The target was the ubiquinol-cytochrome C chaperone from an unclassified Anderseniella, possibly a single domain of it.

Target sequence: MILKSILSRTQKLNPVRTVYEAIVAQARRPELYSELGVPDTLDGRFDMIILHNDAVMCHMQAGEEADKLFAQALIDELFRDMDRSLREMGVGDMGVGKRVKKMATVYYGRANAYGNARAAGDGSLVAALVRNVFEGDENRTHAAELLAKYAGVMHDAVGLMDRADIRAGKLNLDGLEPVTRIN

Starting binder sequence: MIRKDLDELDDLYDEFSDALDKMDDLDDDDIERELEDLYGEAQDFRDKLAKNRKDDPPPEDDPRDRQLDVRLAQIIWILRYFIPMLEERR

Modelled complex:
């Protein structure tokens, strides 16, 4: 019965949240942490979410007004998730300004660095990943190279998707395997 | 024109970074005012960029032009999200 599922249907009609959850699921694939050595910390987890989200944000921002509005709603989900995670860490009752600074610094520094490096296409993404994900450890350069290849594959795959499908909550990432040491 | 626009965007990013560094020394009202000023600057640049594209359209599918859009949007997304957070505290 149609009326019987109204509550369930309301939950399914949040396509922004559905897309965000698909991004988070991809960003938490065990291979990123166990094989590539991304730190399994709050910062490392959000680094991976930002890296994956950037592919979808770039694609939608290049679209029509409806696509750009979707991108705005999608980033709001990321910001809400980040704010919730900071509070759950027991940081206490930080002033709003300090929370704003922390969240903006985390997102801004990573999204800007990754976007600039990808646009340049000159290998600078590897350096950005060493700095942000691997905390400046130059011994992790090979892992950063694999992660950069994976990010490029992610961007290319998302770039081929129909924006109207993404607005409807359809983001199929099943075929996107993290690039590991053994290809 | 795109190179000049990219340089101006870099200046805006530097201003945003400088504002973030100041926040440790500001109360919430002063932080809100700083972010509102940056938001006005970002909106002014967005209007200027739209005018520049109208006057001198970039080549179709120019990746630098797309990068301008995304990078500017990133600043605007941050500012749009966080200014209301500060307003709700008052």
């Amino acid at each position: 019965m149609i009326l019987k599922s109204i509550l369930s249907r309301t939950q399914k009609l949040n396509p922004v949240r559905t897309v965000y959850e698909a991004i988070v699921a991809q960003a938490r694939r065990p291979e990123l942490y166990s094989e590539l050595g991304v730190p399994d910390t709050l910062d490392g987890r959000f680094d991976m979410i930002i890296l994956h989200n950037d592919a979808v944000m770039c694609h939608m921002q290049a679209g029509e007004e409806a696509d750009k509005l979707f991108a705005q709603a999608l980033i709001d989900e990321l910001f809400r998730d980040m704010d919730r995670s900071l509070r759950e860490m027991g940081v206490g009752d930080m002033g709003v300004g300090k929370r704003v600074k922390k969240m903006a610094t985390v997102y801004y520094g990573r999204a800007n660095a990754y976007g600039n490096a990808r646009a340049a296409g000159d290998g600078s993404l590897v350096a950005a990943l060493v700095r942000n994900v691997f905390e400046g450890d130059e011994n992790r350069t090979h892992a950063a190279e694999l992660l950069a290849k994976y990010a490029g594959v992610m961007h290319d795959a998302v770039g081929l998707m129909d924006r109207a499908d993404i607005r409807a909550g359809k983001l199929n990432l099943d075929g996107l395997e993290p690039v590991t040491r053994i290809n | 024109m795109i190179r000049k626009d990219l340089d101006e965007l870099d200046d805006l990013y530097d201003e945003f970074s400088d504002a973030l560094d100041k926040m440790d020394d500001l109360d919430d009202d002063d932080i809100e005012r700083e972010l509102e000023d940056l938001y006005g600057e970002a909106q002014d640049f967005r209007d200027k960029l739209a005018k520049n594209r109208k006057d001198d359209p970039p080549p179709e599918d120019d990746p630098r032009d797309r990068q301008l859009d995304v990078r500017l949007a990133q600043i605007i997304w941050i500012l749009r999200y966080f200014i209301p957070m500060l307003e709700e505290r008052r």

All structures and binding changes described here were predicted by computation, and none was measured.

## Round 1: D69N+R71K

D69N+R71K gave a better predicted binder than the starting design and became the incumbent. On binder helix 3, position 69 only grazed target Q61 before and after losing its charge. R71 had hydrogen-bonded to target N112 and N116, whereas K71 kept only the N116 bond. Binder Y81 gained a hydrogen bond to the backbone of target R80. These contacts did not clearly explain the gain or single out either edit.

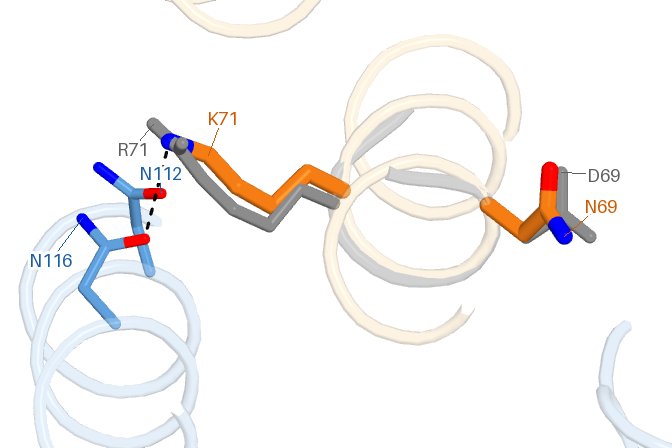
D69N+R71K near target N112 and N116, with old side chains in gray, new ones in orange and target residues in blue. Here and below, any dashes link polar atoms that lie close in one sampled model; only those that persist from model to model count as bonds in the text.

## Round 2: R66K+V70A

With R66K+V70A, predicted affinity was lower. Binder position 66 stayed positive and at the fringe of target A62. V70 had packed against target C58 and Q61, which the smaller alanine hardly reached. Lost packing was the likelier cause, although V70A was not tested alone.

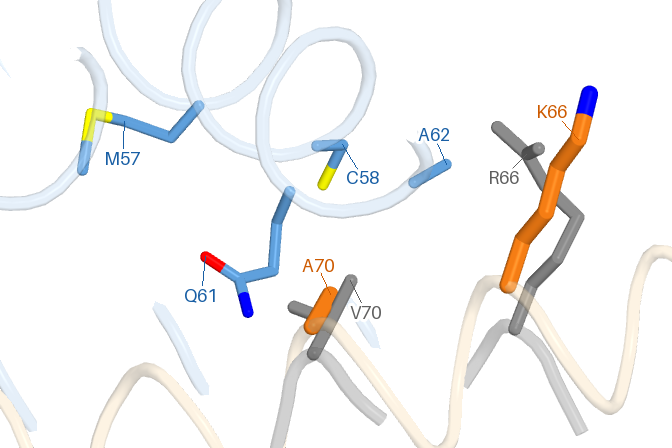
R66K+V70A with target M57, C58, Q61 and A62.

## Round 3: Y13F

Y13F underperformed in silico. On binder helix 1, phenylalanine still lay against target Y108 and N112, but the hydrogen bond from its backbone to Y108 disappeared. Binder S17 and L20 also lost contact with target Y108 and A104, respectively. Removing the hydroxyl may therefore have acted indirectly, by changing how the helix was seated.

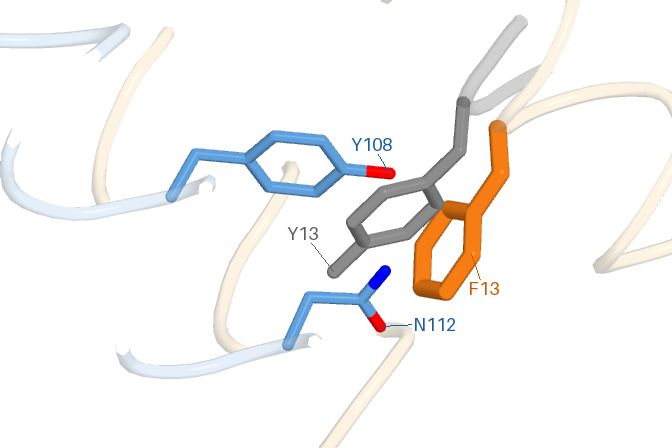
Y13F with target Y108 and N112.

## Round 4: W77Y

W77Y was predicted to boost binding and was carried forward. The tryptophan on binder helix 3 had nestled among target M57, Q61, A71, Q72 and I75. Tyrosine preserved that packing and added hydrogen bonds to target Q61 and the K68 backbone, while binder Q74 gained one to target D54. A smaller ring tipped with a hydroxyl apparently suited this partly greasy, partly polar site.

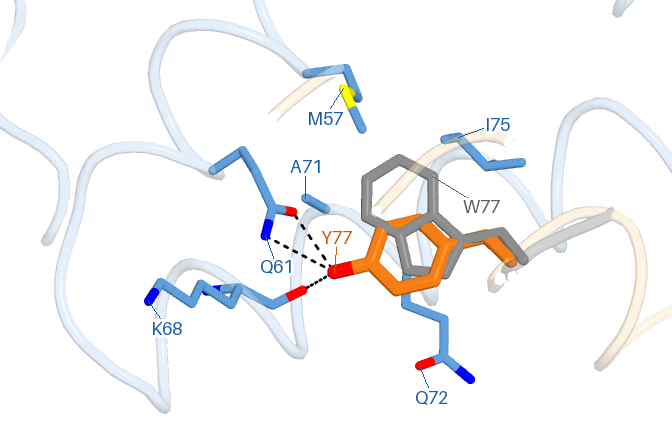
W77Y with target M57, Q61, K68, A71, Q72 and I75.

## Round 5: L20F+P84R

L20F+P84R produced a predicted loss. Like leucine, binder F20 packed against target A104 and Y108. P84 had made no stable contact, and its replacement formed a salt bridge with target D76. However, binder Q74 lost its bond to target D54, and binder Y81 its packing against D76. Either the bulkier ring or the removal of proline could have shifted the fit.

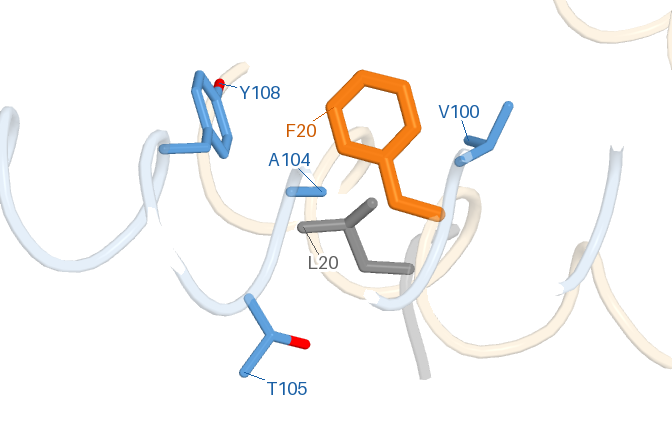
L20F with target V100, A104, T105 and Y108.

## Round 6: Q67N+K71M

Q67N+K71M outperformed the incumbent in silico and replaced it. Binder Q67 had hydrogen-bonded to target N116 and touched A119; the shorter asparagine bonded instead to R118 and the G115 backbone. Binder M71 gave up the lysine's bonds to target N112 and N116 and rested on G115, where the absence of a side chain leaves room for a nonpolar group. Binder Q74 also gained a hydrogen bond to target Y107, and binder I75 packed against Y108. The pair seemed to seat helix 3 more closely, but their contributions could not be separated.

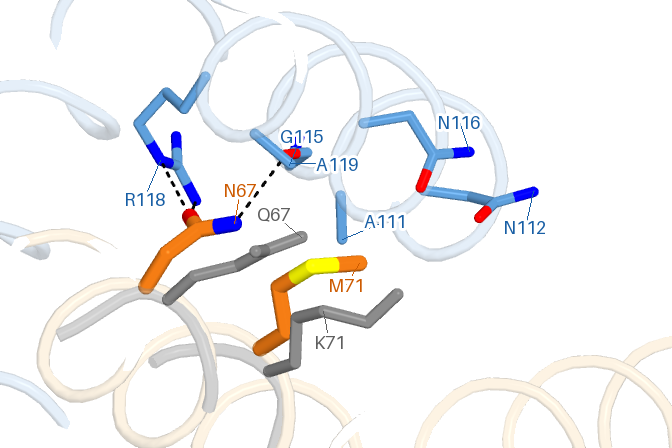
Q67N+K71M with target N112, G115, N116, R118 and A119.

## Round 7: R64H+Q74R

R64H+Q74R made a far poorer predicted binder. Binder position 64 had no lasting target contact in either form. Q74 had hydrogen-bonded to target D54 and Y107 while packing against M57, Y107 and A111. Arginine formed a salt bridge with D54 and a hydrogen bond to N112 but lost Y107, and binder Y13 and S17 lost contacts around target Y108. The longer, charged side chain may have fitted this enclosed site badly.

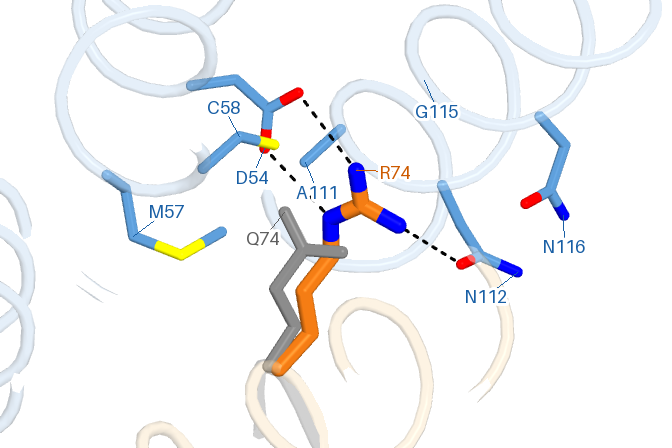
Q74R with target D54, M57, A111 and N112.

## Round 8: L12R

Predicted affinity fell sharply with L12R. L12, on binder helix 1, had made no steady contact with the target, and the variant could not be placed reliably, so contacts offered no explanation. The leucine may have supported the binder's own fold, a role poorly served by a charged residue.

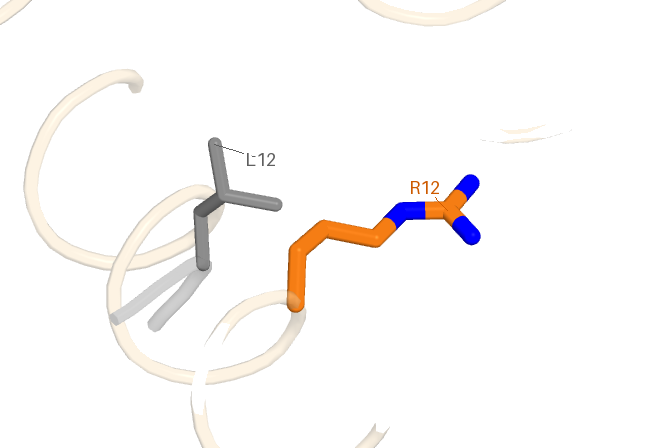
L12R, with no target residue close enough to be drawn.

## Round 9: A73Q+Q74R

A73Q+Q74R led to a large predicted loss. Binder position 73 still packed against target Q61, while R74 again paired with target D54 at the expense of Y107. On binder helix 1, Y13 lost its backbone bond to target Y108, S17 its packing there, and L20 its contact with T105. Added bulk on helix 3 may have displaced the neighboring helix.

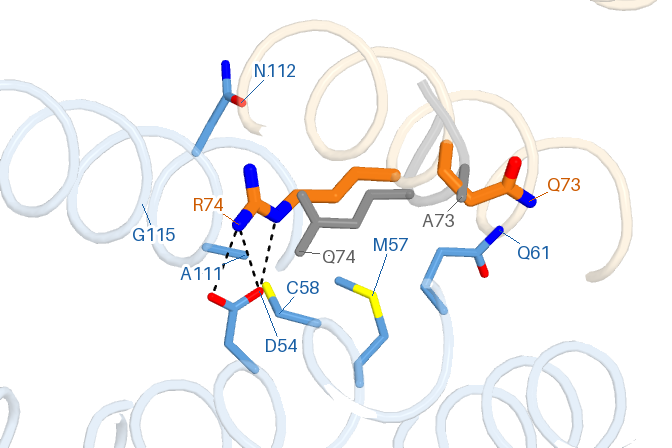
A73Q+Q74R with target D54, M57, Q61 and A111.

## Round 10: V70L+A73Q

V70L+A73Q was predicted to diminish binding greatly. Binder L70 retained target C58 and Q61 but lost the valine's contact with M57, and Q73 stayed against Q61. Binder Y13 and F16 lost interactions with target Y108, despite a new salt bridge between binder D21 and target K101. Crowding near Q61 was plausible, but the leucine's share was unknown.

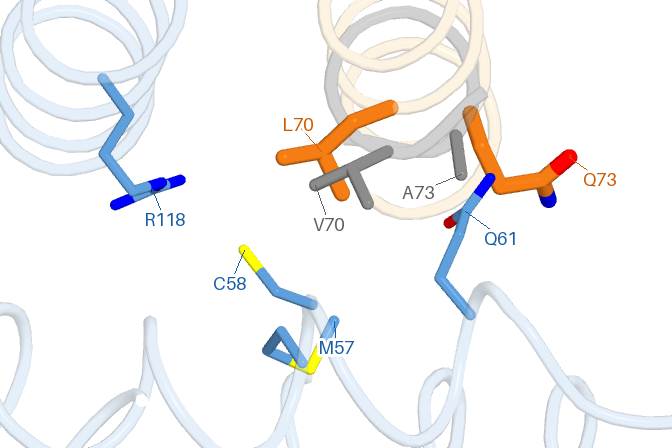
V70L+A73Q with target M57, C58 and Q61.

## Round 11: D14A+Q74R

D14A+Q74R was a poorer predicted binder than the incumbent. Binder D14 had only brushed target Y108, and alanine made no stable contact. R74 once more formed the salt bridge with target D54 and relinquished Y107. Binder Y13 and S17 gained hydrogen bonds to target N112 and Y108, respectively, but binder L20 left A104 and T105. The loss was milder than in the earlier R74 variants, though the differing partner edits obscured why.

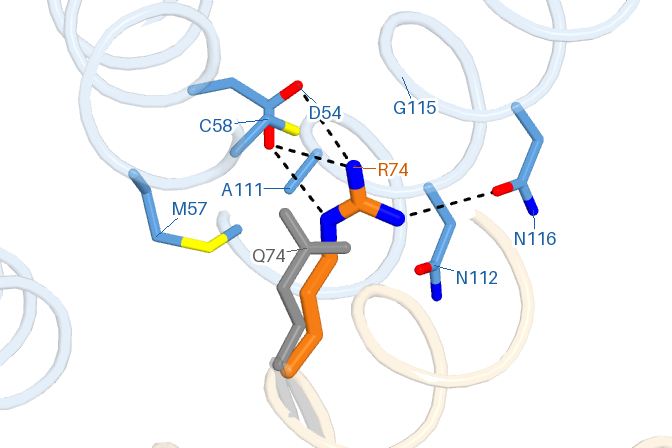
Q74R with target D54, M57, A111 and N112.

## Round 12: E60K+Y81F

E60K+Y81F left predicted affinity essentially unchanged, and the incumbent was kept. Position 60, in a binder loop, made no steady target contact with either charge. Binder F81 preserved the tyrosine's packing against target D76 and F79 and also reached target R80. This suggested that the ring mattered more than its hydroxyl.

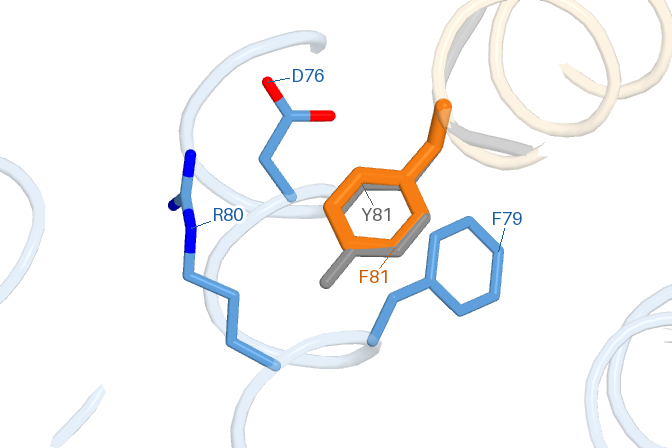
Y81F with target D76, F79 and R80.

## Round 13: I75L+P84R

I75L+P84R underperformed the incumbent in silico. Binder L75 packed against target Y108 as isoleucine had. R84 again bridged to target D76 but lay close to target R80, whose like charge may have offset the attraction. Binder Y13 and S17 also lost interactions with Y108. Neither edit could be blamed alone.

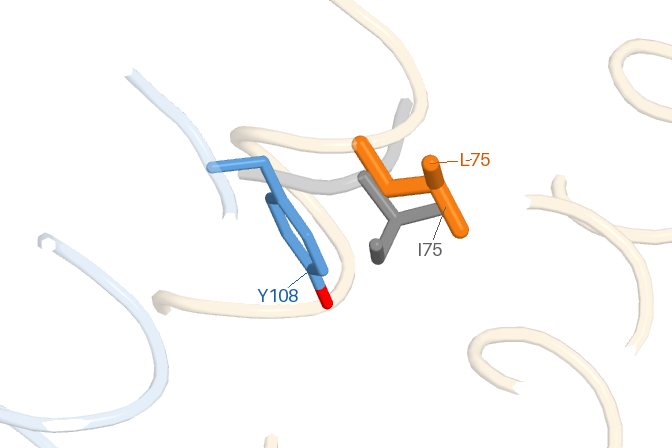
I75L with target Y108.

## Round 14: A73Q+I75L

For A73Q+I75L, predicted affinity was much lower. Binder Q73 remained against target Q61, but this time L75 lost the contact with target Y108. Binder Y13 and S17 also lost interactions there. Because leucine had reached Y108 in round 13, the glutamine was the stronger suspect.

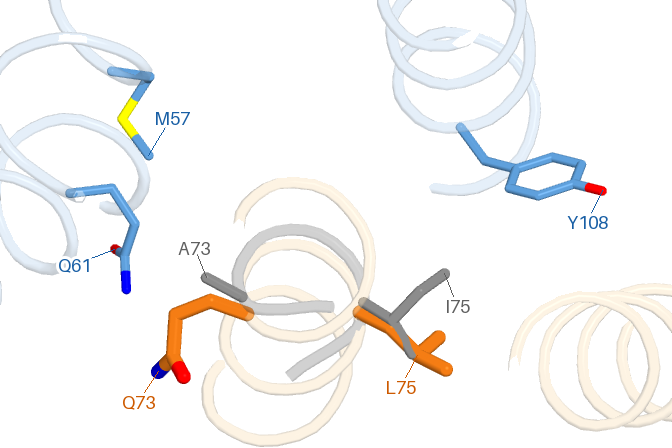
A73Q+I75L with target M57, Q61 and Y108.

## Round 15: A73Q

A73Q alone caused a large predicted loss. The binder's alanine had sat against target Q61, which glutamine scarcely touched. Binder Y13 again lost its backbone bond to target Y108, and binder S17 and L20 lost packing against Y108 and A104, respectively. This edit could thus account for rounds 9, 10 and 14, probably because a longer side chain could not fit without shifting the binder.

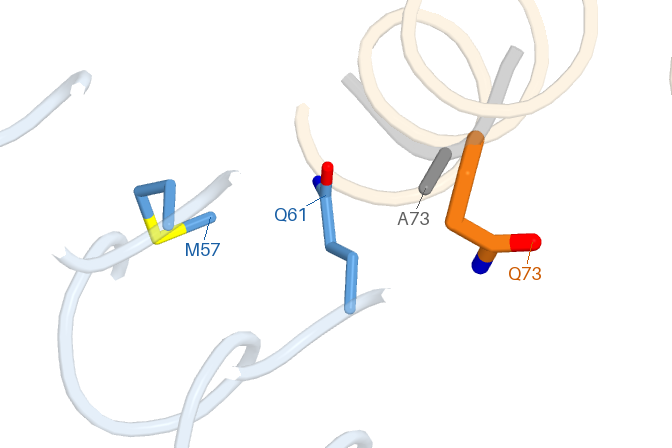
A73Q with target M57 and Q61.

## Round 16: Q74K

Q74K was predicted to diminish binding markedly. Lysine formed a salt bridge with target D54 and bonded to the A111 backbone, but lost the glutamine's hydrogen bond and packing with Y107. Binder S17 and L20 also came away from target Y108. Together with the arginine variants, this suggested that a neutral amide linking D54 and Y107 fitted better than a long cation.

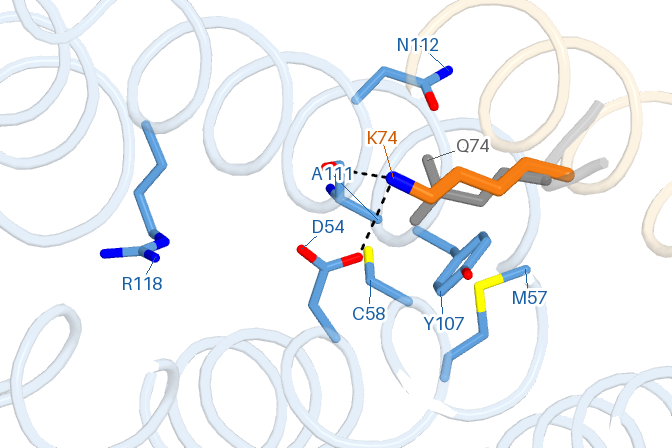
Q74K with target D54, M57, Y107 and A111.

## Final design and target preferences

The best design was the incumbent from round 6, carrying Q67N+D69N+R71M+W77Y relative to the start. It was a far better predicted binder than the starting design, with a confidently modelled interface.

Final binder sequence: MIRKDLDELDDLYDEFSDALDKMDDLDDDDIERELEDLYGEAQDFRDKLAKNRKDDPPPEDDPRDRNLNVMLAQIIYILRYFIPMLEERR

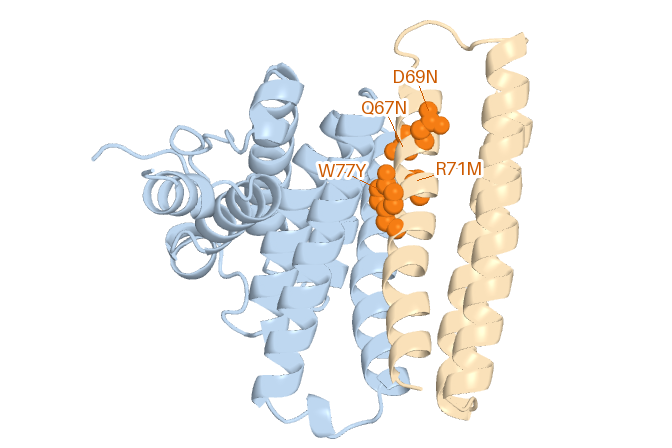
The final complex, with the target in pale blue, the binder in pale orange and side chains that differ from the start as orange spheres.

The predictions favored an interface carried by binder helix 3. It called for a small residue at 73 against target Q61, a neutral amide at 74 between target D54 and Y107, and tyrosine at 77 to combine packing with hydrogen bonds to target Q61 and K68. Valine at 70 and isoleucine at 75 were preferred, and N67 with M71 suited the surface around target G115, although these positions were only tested in paired edits. Either tyrosine or phenylalanine served at 81. Binder I78, F82, M85 and L86, never varied, covered a largely nonpolar patch including target F79, V96, V100, M103 and Y107.

On binder helix 1, the predictions favored tyrosine at 13, with F16, S17 and L20 also gathered around target Y108; many poorer predicted binders lost contacts there. They disfavored glutamine at 73, a long positive side chain at 74, and arginine in place of L12. Salt bridges from binder positions 74 and 84 to target D54 and D76 never accompanied a predicted gain, so preserving the close fit of both helices appeared to matter more than adding charge pairs.